# Designing a minibinder against a bacterial Smr domain

The surface this binder covers is a helical stretch of a bacterial Smr domain-containing protein, together with the loops at either end. It mixes aromatic, polar and charged side chains.

Target: MKPNIISIDLHIEKIAKGYRSFAPADSLIYQLELFERTLQSNRFNKGKKIDFVHGSGKGTLRTELIKMLQQKFPGFIYEDAPFATYGYQGALRVTIR

Starting binder, a helical miniprotein of 87 residues: NLILMTALLRFMVGYVPIYRQSRDQKKKGNPEADKLIKEDIATLKELFAKIKPLFARLKKEDPEAAKQFQSEYDKAEKDLKEVLAAN

Co-folded model of the target and the binder:
């Protein structure tokens, strides 16, 4: 069993230079931009699963990802990605629909 | 500021290929493509509408920083013009 699932790391240090000077709101701008752009760039790949690593902190990023899915991508399916790979609520698995 | 300018230009540069995917799907006869092309054009216009005044302000307040964004700004403007001309 070899599912073709890509993993996108949304930690701010993976996606922006100068991240140490960012306020949390600035980080969220970059993280949400990458999340939305990744989903939009795959919108014709029906059935594709993508894992978005968001970390296990207060859950602020996870909450915003789910909000965007509900508001902008209502047909897409989402679930927490496997605990064995990412830990408890460490990544969000999105299925393109 | 420099953080917002960088983020908006990243978004713009990354969104042009998304528009091109929609155009390719239209060529393949996908019935959803016309709606998505419209939405993609609207997104590109909205992004540039934010970039343009921000860059003008940057040119006045920090000309050396503005020079660093000039090439990306010109490409973003050129890309939008090409998208609009094709539609």
């Amino acid at each position: 069993m070899k599912p073709n699932i890509i993993s996108i790391d949304l930690h701010i240090e993976k996606i922006a230079k100068g991240y140490r000077s960012f306020a949390p709101a600035d980080s969220l701008i970059y993280q949400l931009e990458l999340f939305e752009r990744t989903l939009q760039s795959n919108r014709f790949n029906k059935g594709k699963k993508i894992d978005f690593v968001h970390g296990s902190g207060k859950g602020t990023l996870r909450t915003e990802l789910i909000k965007m899915l509900q508001q902008k991508f209502p047909g897409f399916i989402y679930e927490d990605a496997p605990f064995a790979t990412y830990g408890y609520q460490g990544a969000l698995r999105v299925t393109i629909r | 500021n420099l953080i917002l300018m960088t983020a908006l230009l990243r978004f713009m540069v990354g969104y042009v290929p998304i528009y091109r995917q929609s155009r390719d799907q239209k060529k393949k006869g996908n019935p959803e493509a016309d709606k998505l092309i419209k939405e993609d054009i609207a997104t590109l216009k909205e992004l540039f509408a934010k970039i343009k005044p921000l860059f003008a302000r940057l040119k006045k307040e920090d000309p050396e920083a503005a020079k660093q964004f000039q090439s990306e700004y010109d490409k973003a403007e050129k890309d939008l013009k090409e998208v609009l001309a094709a539609n």

The structures and binding outcomes here are all computed predictions, not measurements. Each variant is built on the best design so far and compared with it, and every swap is in the binder.

## F11N

Phe11, in the binder's first helix, rests against target Glu33, Glu36 and Arg37. Should F11N go into affinity maturation?

Prediction: Yes; it seems to boost binding greatly. Asn11 keeps touching Glu33 and hydrogen-bonds to Arg37, while binder Tyr15 shifts from target Gln40 to Arg37. A small amide probably suits this charged patch better than a hydrophobic ring. The swap is carried forward.

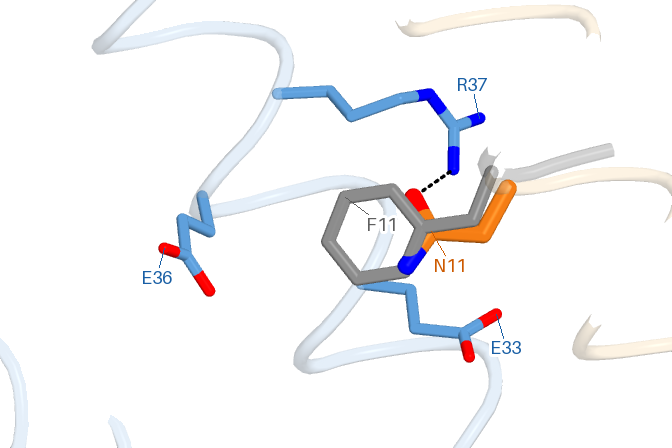
F11N beside target Glu33, Glu36 and Arg37, with the old side chain gray, the new one orange and target residues blue. Here and below, any dashes link polar atoms that lie close in one sampled model; a bond that most other predictions lack is treated as absent in the text.

## N30T and E32D

Binder Asn30, in a loop, touches target Phe44, and Glu32, in the second helix, forms a salt bridge with target Lys46. Is this pair deleterious?

Prediction: Yes, severely. No reliable binding pose emerges, so there are no new contacts to examine, and either swap could be responsible.

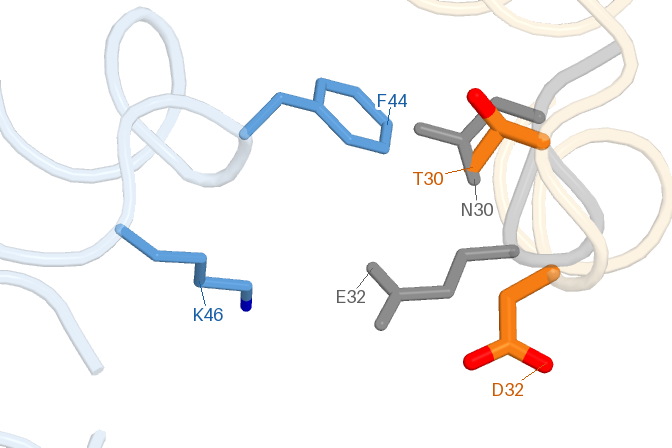
N30T and E32D with target Phe44 and Lys46.

## N11A and I18T

Binder Asn11 hydrogen-bonds to target Arg37, and Ile18 lies across target Arg37, Gln40 and Ser41. What happens to binding with both swapped?

Prediction: It likely drops sharply. The binder's placement becomes uncertain. Losing an amide and some hydrophobic surface together may leave the first helix poorly anchored.

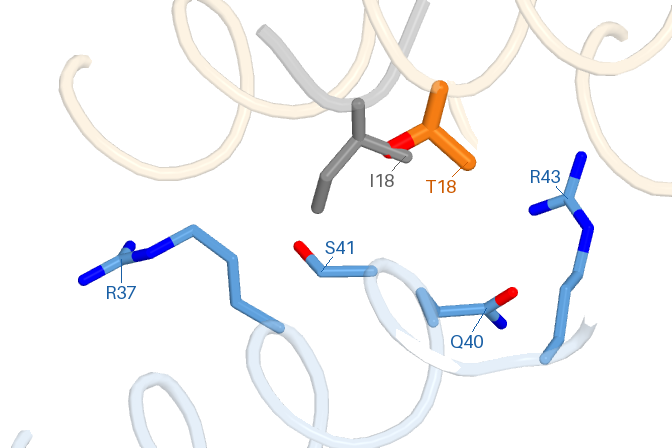
I18T with target Arg37, Gln40, Ser41 and Arg43.

## R10K and L36Y

Binder Arg10 hydrogen-bonds to the backbone of target Ile15 and leans on target Tyr30. Leu36, in the second helix, touches target Arg43 and Phe44. Is this pair an upgrade?

Prediction: Yes, an upgrade. Lys10 keeps the hydrogen bond but leaves Tyr30. Tyr36 has the same partners as leucine, and its ring may cover them better, though this variant cannot divide the credit. Both swaps are carried forward.

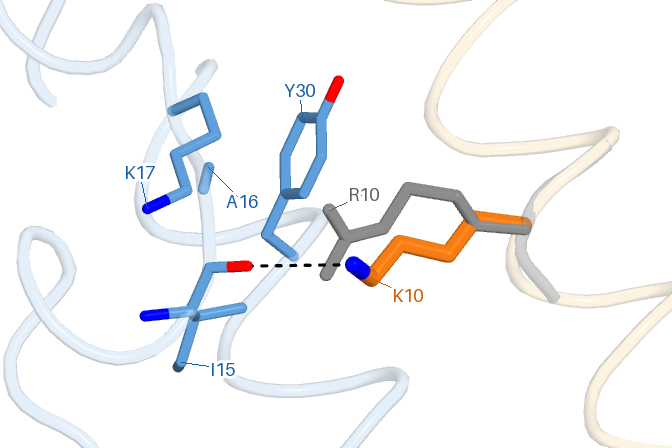
R10K with target Ile15, Ala16, Lys17 and Tyr30.

## N11M

Binder Asn11 touches target Glu33 and hydrogen-bonds to Arg37. Does N11M belong in affinity maturation?

Prediction: No; it seems to undermine binding badly. Met11 lies against target Glu33 and Glu36 with no bond to Arg37, and binder Lys10 loses its backbone hydrogen bond. Like phenylalanine, methionine probably covers charged groups without satisfying them.

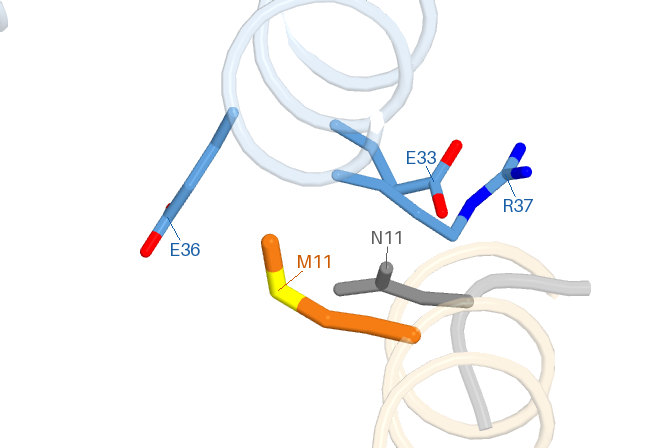
N11M with target Glu33, Glu36 and Arg37.

## E32D

Binder Glu32 pairs with target Lys46. Is E32D alone deleterious to binding?

Prediction: Yes, deleterious. Asp32 makes no lasting contact with the target. It has the same charge but is one carbon shorter, which probably puts Lys46 out of reach. The milder loss here suggests that N30T added to the earlier damage.

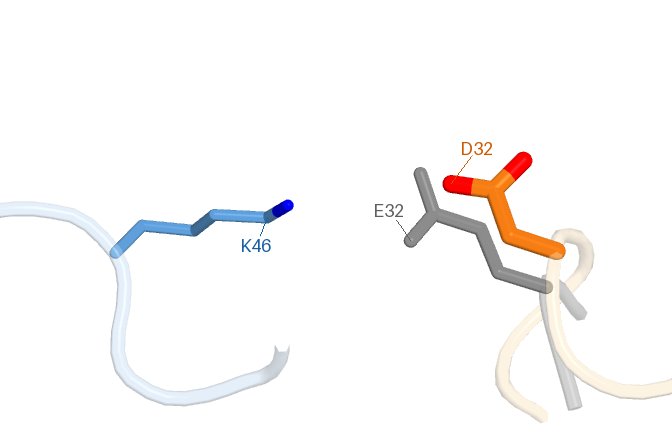
E32D with target Lys46.

## K10I

Binder Lys10 hydrogen-bonds to the backbone of target Ile15. What happens to binding in the K10I variant?

Prediction: It likely goes down. Ile10 only grazes target Ile15 and Arg37. Binder Thr6 and Phe69 pick up target Tyr19, but binder Ile3 stops packing against Tyr30. A short, branched side chain may lack the reach this position needs.

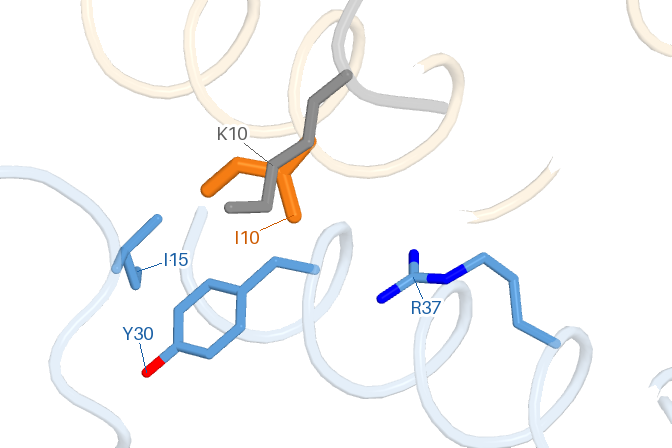
K10I with target Ile15, Tyr30 and Arg37.

## K10F and Y36E

Binder Lys10 reaches the backbone of target Ile15, while Tyr36 covers target Arg43 and Phe44. Is this pair an upgrade?

Prediction: No, a downgrade. Phe10 hardly meets the target, brushing Arg37, and binder Ile3 loses its packing with Tyr30. Glu36 keeps both neighbors and adds a salt bridge to Arg43, so a new charge pair does not guarantee a better design.

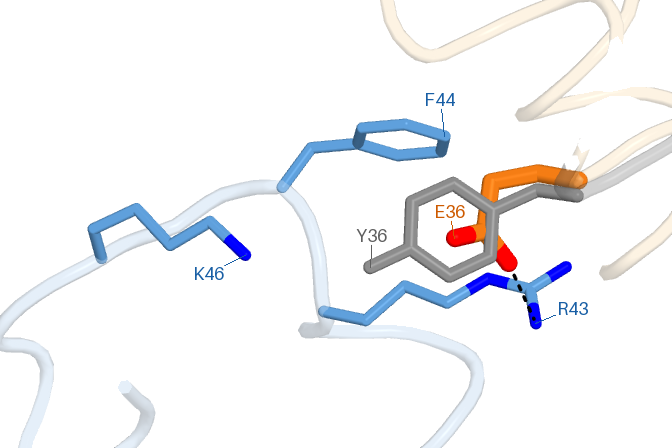
Y36E with target Arg43, Phe44 and Lys46.

## K10F and A76I

Binder Lys10 bonds to target Ile15, whereas Ala76, in the third helix, has no stable target contact. Should this pair go into affinity maturation?

Prediction: No; it seems to weaken binding. Phe10 again just brushes Arg37, and Ile76 stays off the interface. The rigid ring, shared with the previous variant, is the likelier cause, though it is never tried alone.

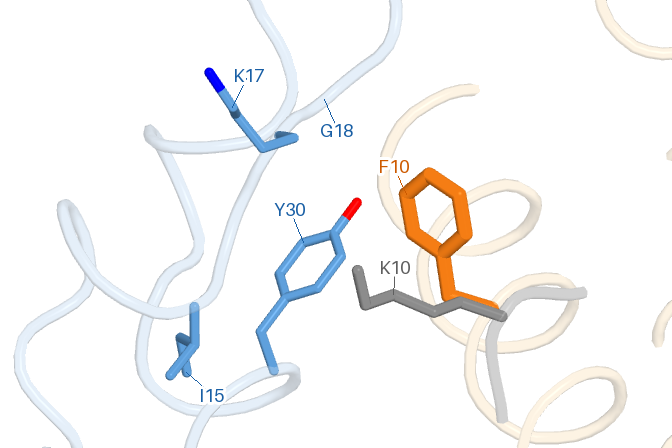
K10F with target Ile15, Lys17, Gly18 and Tyr30.

## Y36D

Binder Tyr36 sits against target Arg43 and Phe44. Is Y36D deleterious?

Prediction: Yes, strongly so. The binder no longer settles into a dependable pose. Although its charge complements Arg43, aspartate is probably too short and polar to replace the ring's packing.

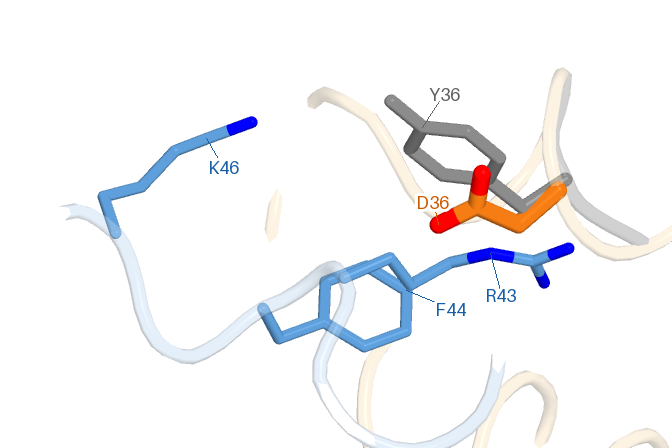
Y36D, laid onto the earlier design's pose, with target Arg43, Phe44 and Lys46.

## A7F and E32L

Binder Ala7, in the first helix, touches target Tyr30, and Glu32 pairs with target Lys46. What happens to binding with both swapped?

Prediction: It likely falls. Phe7 spreads over target Phe22, Asp26, Ile29 and Tyr30, but binder Ile3 loses Tyr30 and Lys10 loses its hydrogen bond. Leu32 has no steady partner. The missing salt bridge could explain the decline, leaving the ring's own effect unclear.

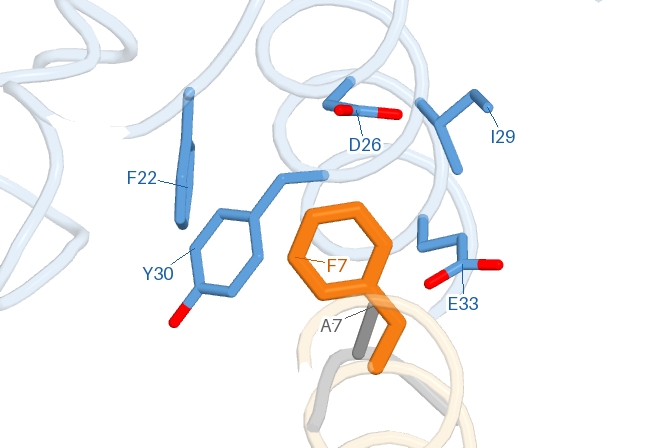
A7F with target Phe22, Asp26, Ile29, Tyr30 and Glu33.

## G14D and I18N

Binder Gly14 lightly touches target Arg37, and Ile18 rests on Arg37, Gln40 and Ser41. Is this pair an upgrade?

Prediction: No, a steep downgrade. No convincing complex is found. Aspartate may crowd a tight spot, or asparagine may give up useful hydrophobic packing, as threonine may have done at position 18.

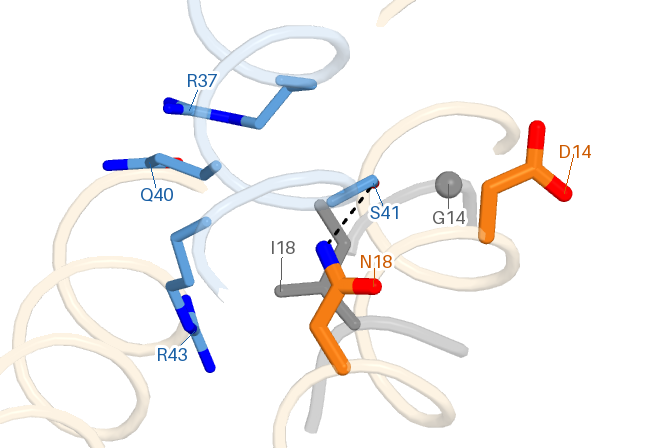
I18N and G14D with target Arg37, Gln40, Ser41 and Arg43.

## N11A and Y36L

Binder Asn11 engages target Glu33 and Arg37, and Tyr36 engages Arg43 and Phe44. Should these swaps enter affinity maturation?

Prediction: No; binding seems to suffer greatly. Ala11 scarcely reaches either partner, and Leu36 holds only Phe44. Binder Ile3 also loses Tyr30, and Lys10 its hydrogen bond. Trimming two separate contact points probably loosens the whole interface.

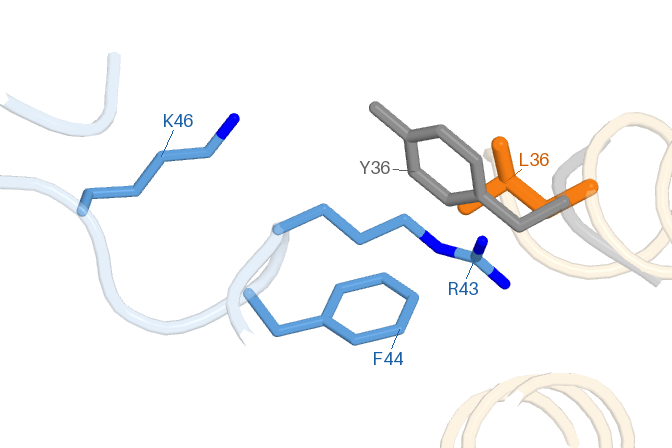
Y36L with target Arg43, Phe44 and Lys46.

## I3F and Q21F

Binder Ile3 touches target Phe22, Asp26 and Tyr30, with a backbone hydrogen bond to Tyr30. Gln21 hydrogen-bonds to the backbone of target Ser41. Is this pair deleterious?

Prediction: Yes, deleterious. Phe3 adds target Ile29, while binder Phe21 and Ser22 meet Phe44. The hydrogen bonds from positions 3, 10 and 21 all disappear, and the added packing apparently does not make up for them.

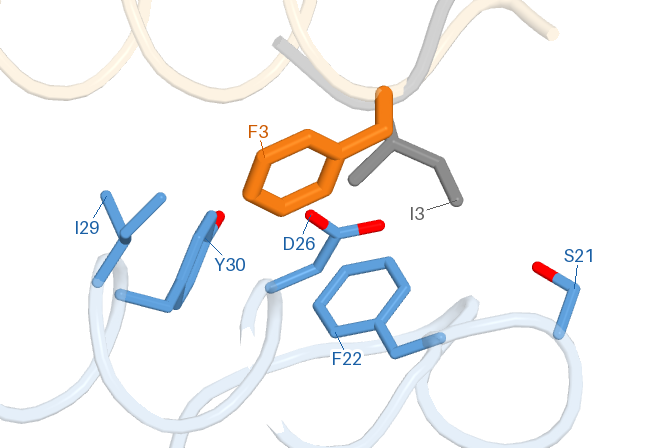
I3F with target Ser21, Phe22, Asp26, Ile29 and Tyr30.

## I3V and N11S

Binder Ile3 lies on target Phe22, Asp26 and Tyr30, and Asn11 bonds to target Arg37. What happens to binding in this variant?

Prediction: It likely plunges. Val3 keeps its neighbors, and Ser11 hydrogen-bonds to both Glu33 and Arg37. However, Val3 lacks the backbone bond to Tyr30, binder Lys10 loses its hydrogen bond, and Glu32 loses its salt bridge. The shorter side chains may shift the binder, so hydrogen bonding at position 11 is no guarantee.

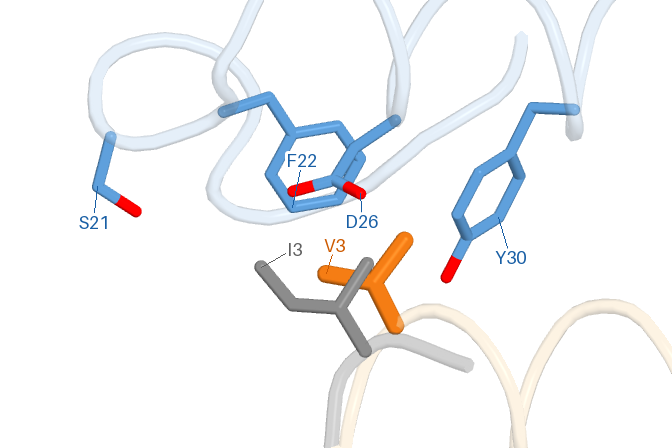
I3V with target Ser21, Phe22, Asp26 and Tyr30.

## Y36L

Binder Tyr36 packs against target Arg43 and Phe44. Is returning to leucine, with nothing else changed, an upgrade?

Prediction: No, a downgrade. Leu36 touches both residues, but a flat ring probably fits an arginine and a phenylalanine better. This supports a role for tyrosine in the gain from R10K and L36Y, and suggests that N11A deepened the loss when paired with Y36L.

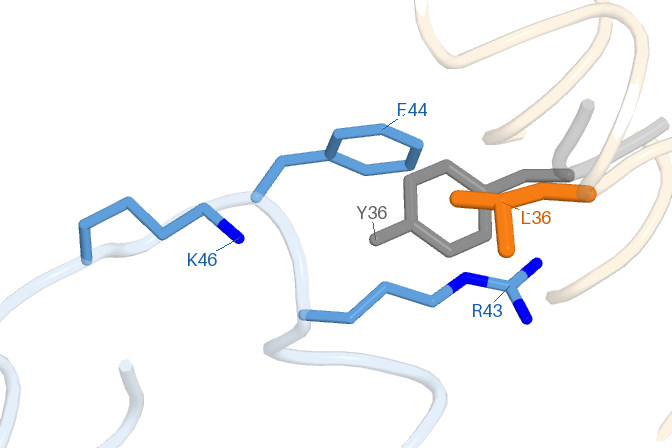
Y36L alone, with target Arg43, Phe44 and Lys46.

## K10M

Binder Lys10 donates a hydrogen bond to the backbone of target Ile15. Should K10M go into affinity maturation?

Prediction: Optional; binding seems about unchanged. Met10 trades that bond for contact with target Tyr30. Set beside isoleucine and phenylalanine, this suggests that a long, flexible chain matters more than charge here. The best design so far keeps lysine.

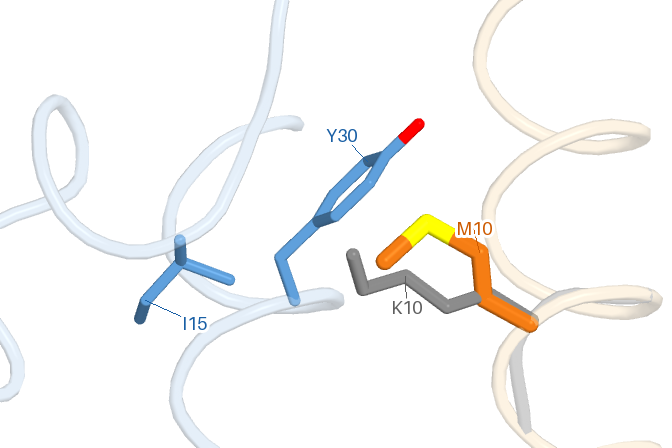
K10M with target Ile15 and Tyr30.

## A7I and A76I

Binder Ala7 touches target Tyr30, while Ala76 has no consistent target contact. Is this pair deleterious?

Prediction: No; it is advantageous. Ile7 packs against target Phe22 and Asp26. Binder Ile3 leaves Tyr30 and gains target Ser21, and Lys10 loses its hydrogen bond. Ile7 may fill the space near Phe22 better, but Ile76, though still off the interface, could help through the binder's fold. Both are carried forward.

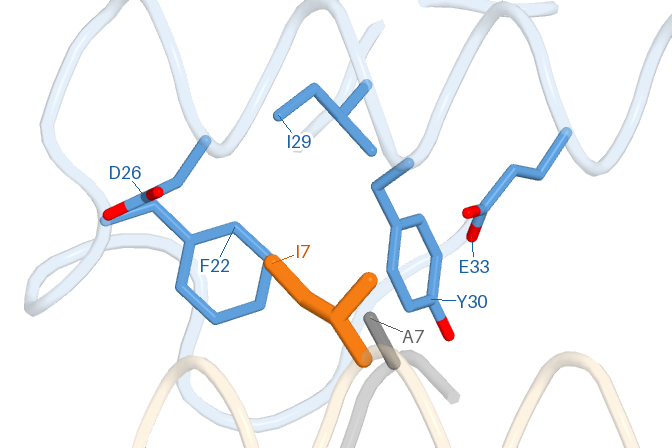
A7I with target Phe22, Asp26, Ile29, Tyr30 and Glu33.

## Y15I

Binder Tyr15 leans on target Arg37. What happens to binding in the Y15I variant?

Prediction: It likely goes down. Ile15 still touches Arg37, so the contacts do not explain the loss. An aromatic ring may simply lie better against arginine's flat, charged tip.

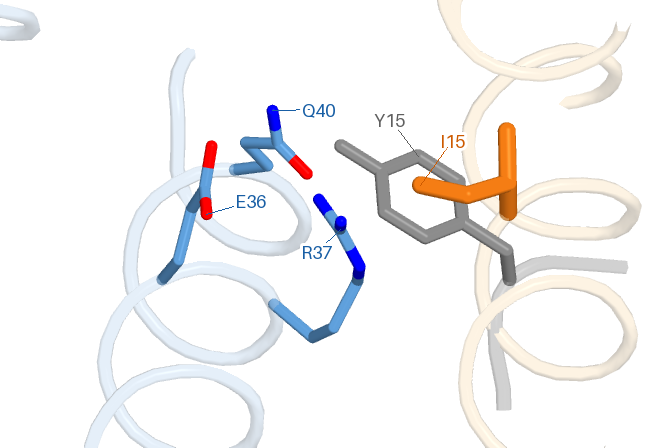
Y15I with target Glu36, Arg37 and Gln40.

## The best design

The overall best carries A7I, R10K, F11N, L36Y and A76I. It is predicted to bind far better than the starting design, with a confidently modelled interface.

Final sequence: NLILMTILLKNMVGYVPIYRQSRDQKKKGNPEADKYIKEDIATLKELFAKIKPLFARLKKEDPEAAKQFQSEYDKIEKDLKEVLAAN

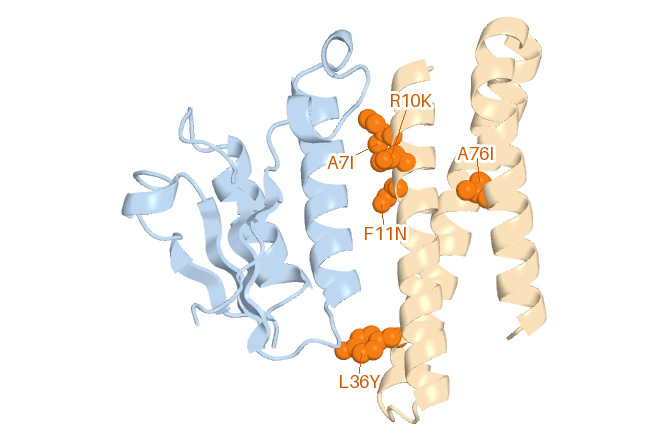
The final complex, with the target pale blue, the binder pale orange and the side chains that differ from the start as orange spheres.

## What this target wants

At the center, the predictions favor asparagine at binder position 11, hydrogen-bonded to target Glu33 and Arg37. Phenylalanine and methionine fare much worse, as do the pairs containing alanine or serine. Nearby, Tyr15 is preferred to isoleucine against Arg37. Ile18 and Gln21, which meet target Ser41, look worth keeping, though they were changed only in pairs.

Around target Arg43, Phe44 and Lys46, the predictions favor an aromatic ring at position 36 and glutamate's reach at 32. Aspartate is best avoided at both. Binder Ser22 and Asp40 also hold Arg43, but were never varied.

Around target Phe22 and Asp26, the favored design places isoleucines at positions 3 and 7, although neither was tested alone. Position 10, beside target Tyr30, does best with a long, flexible lysine or methionine, and less well with isoleucine or in the pairs containing phenylalanine.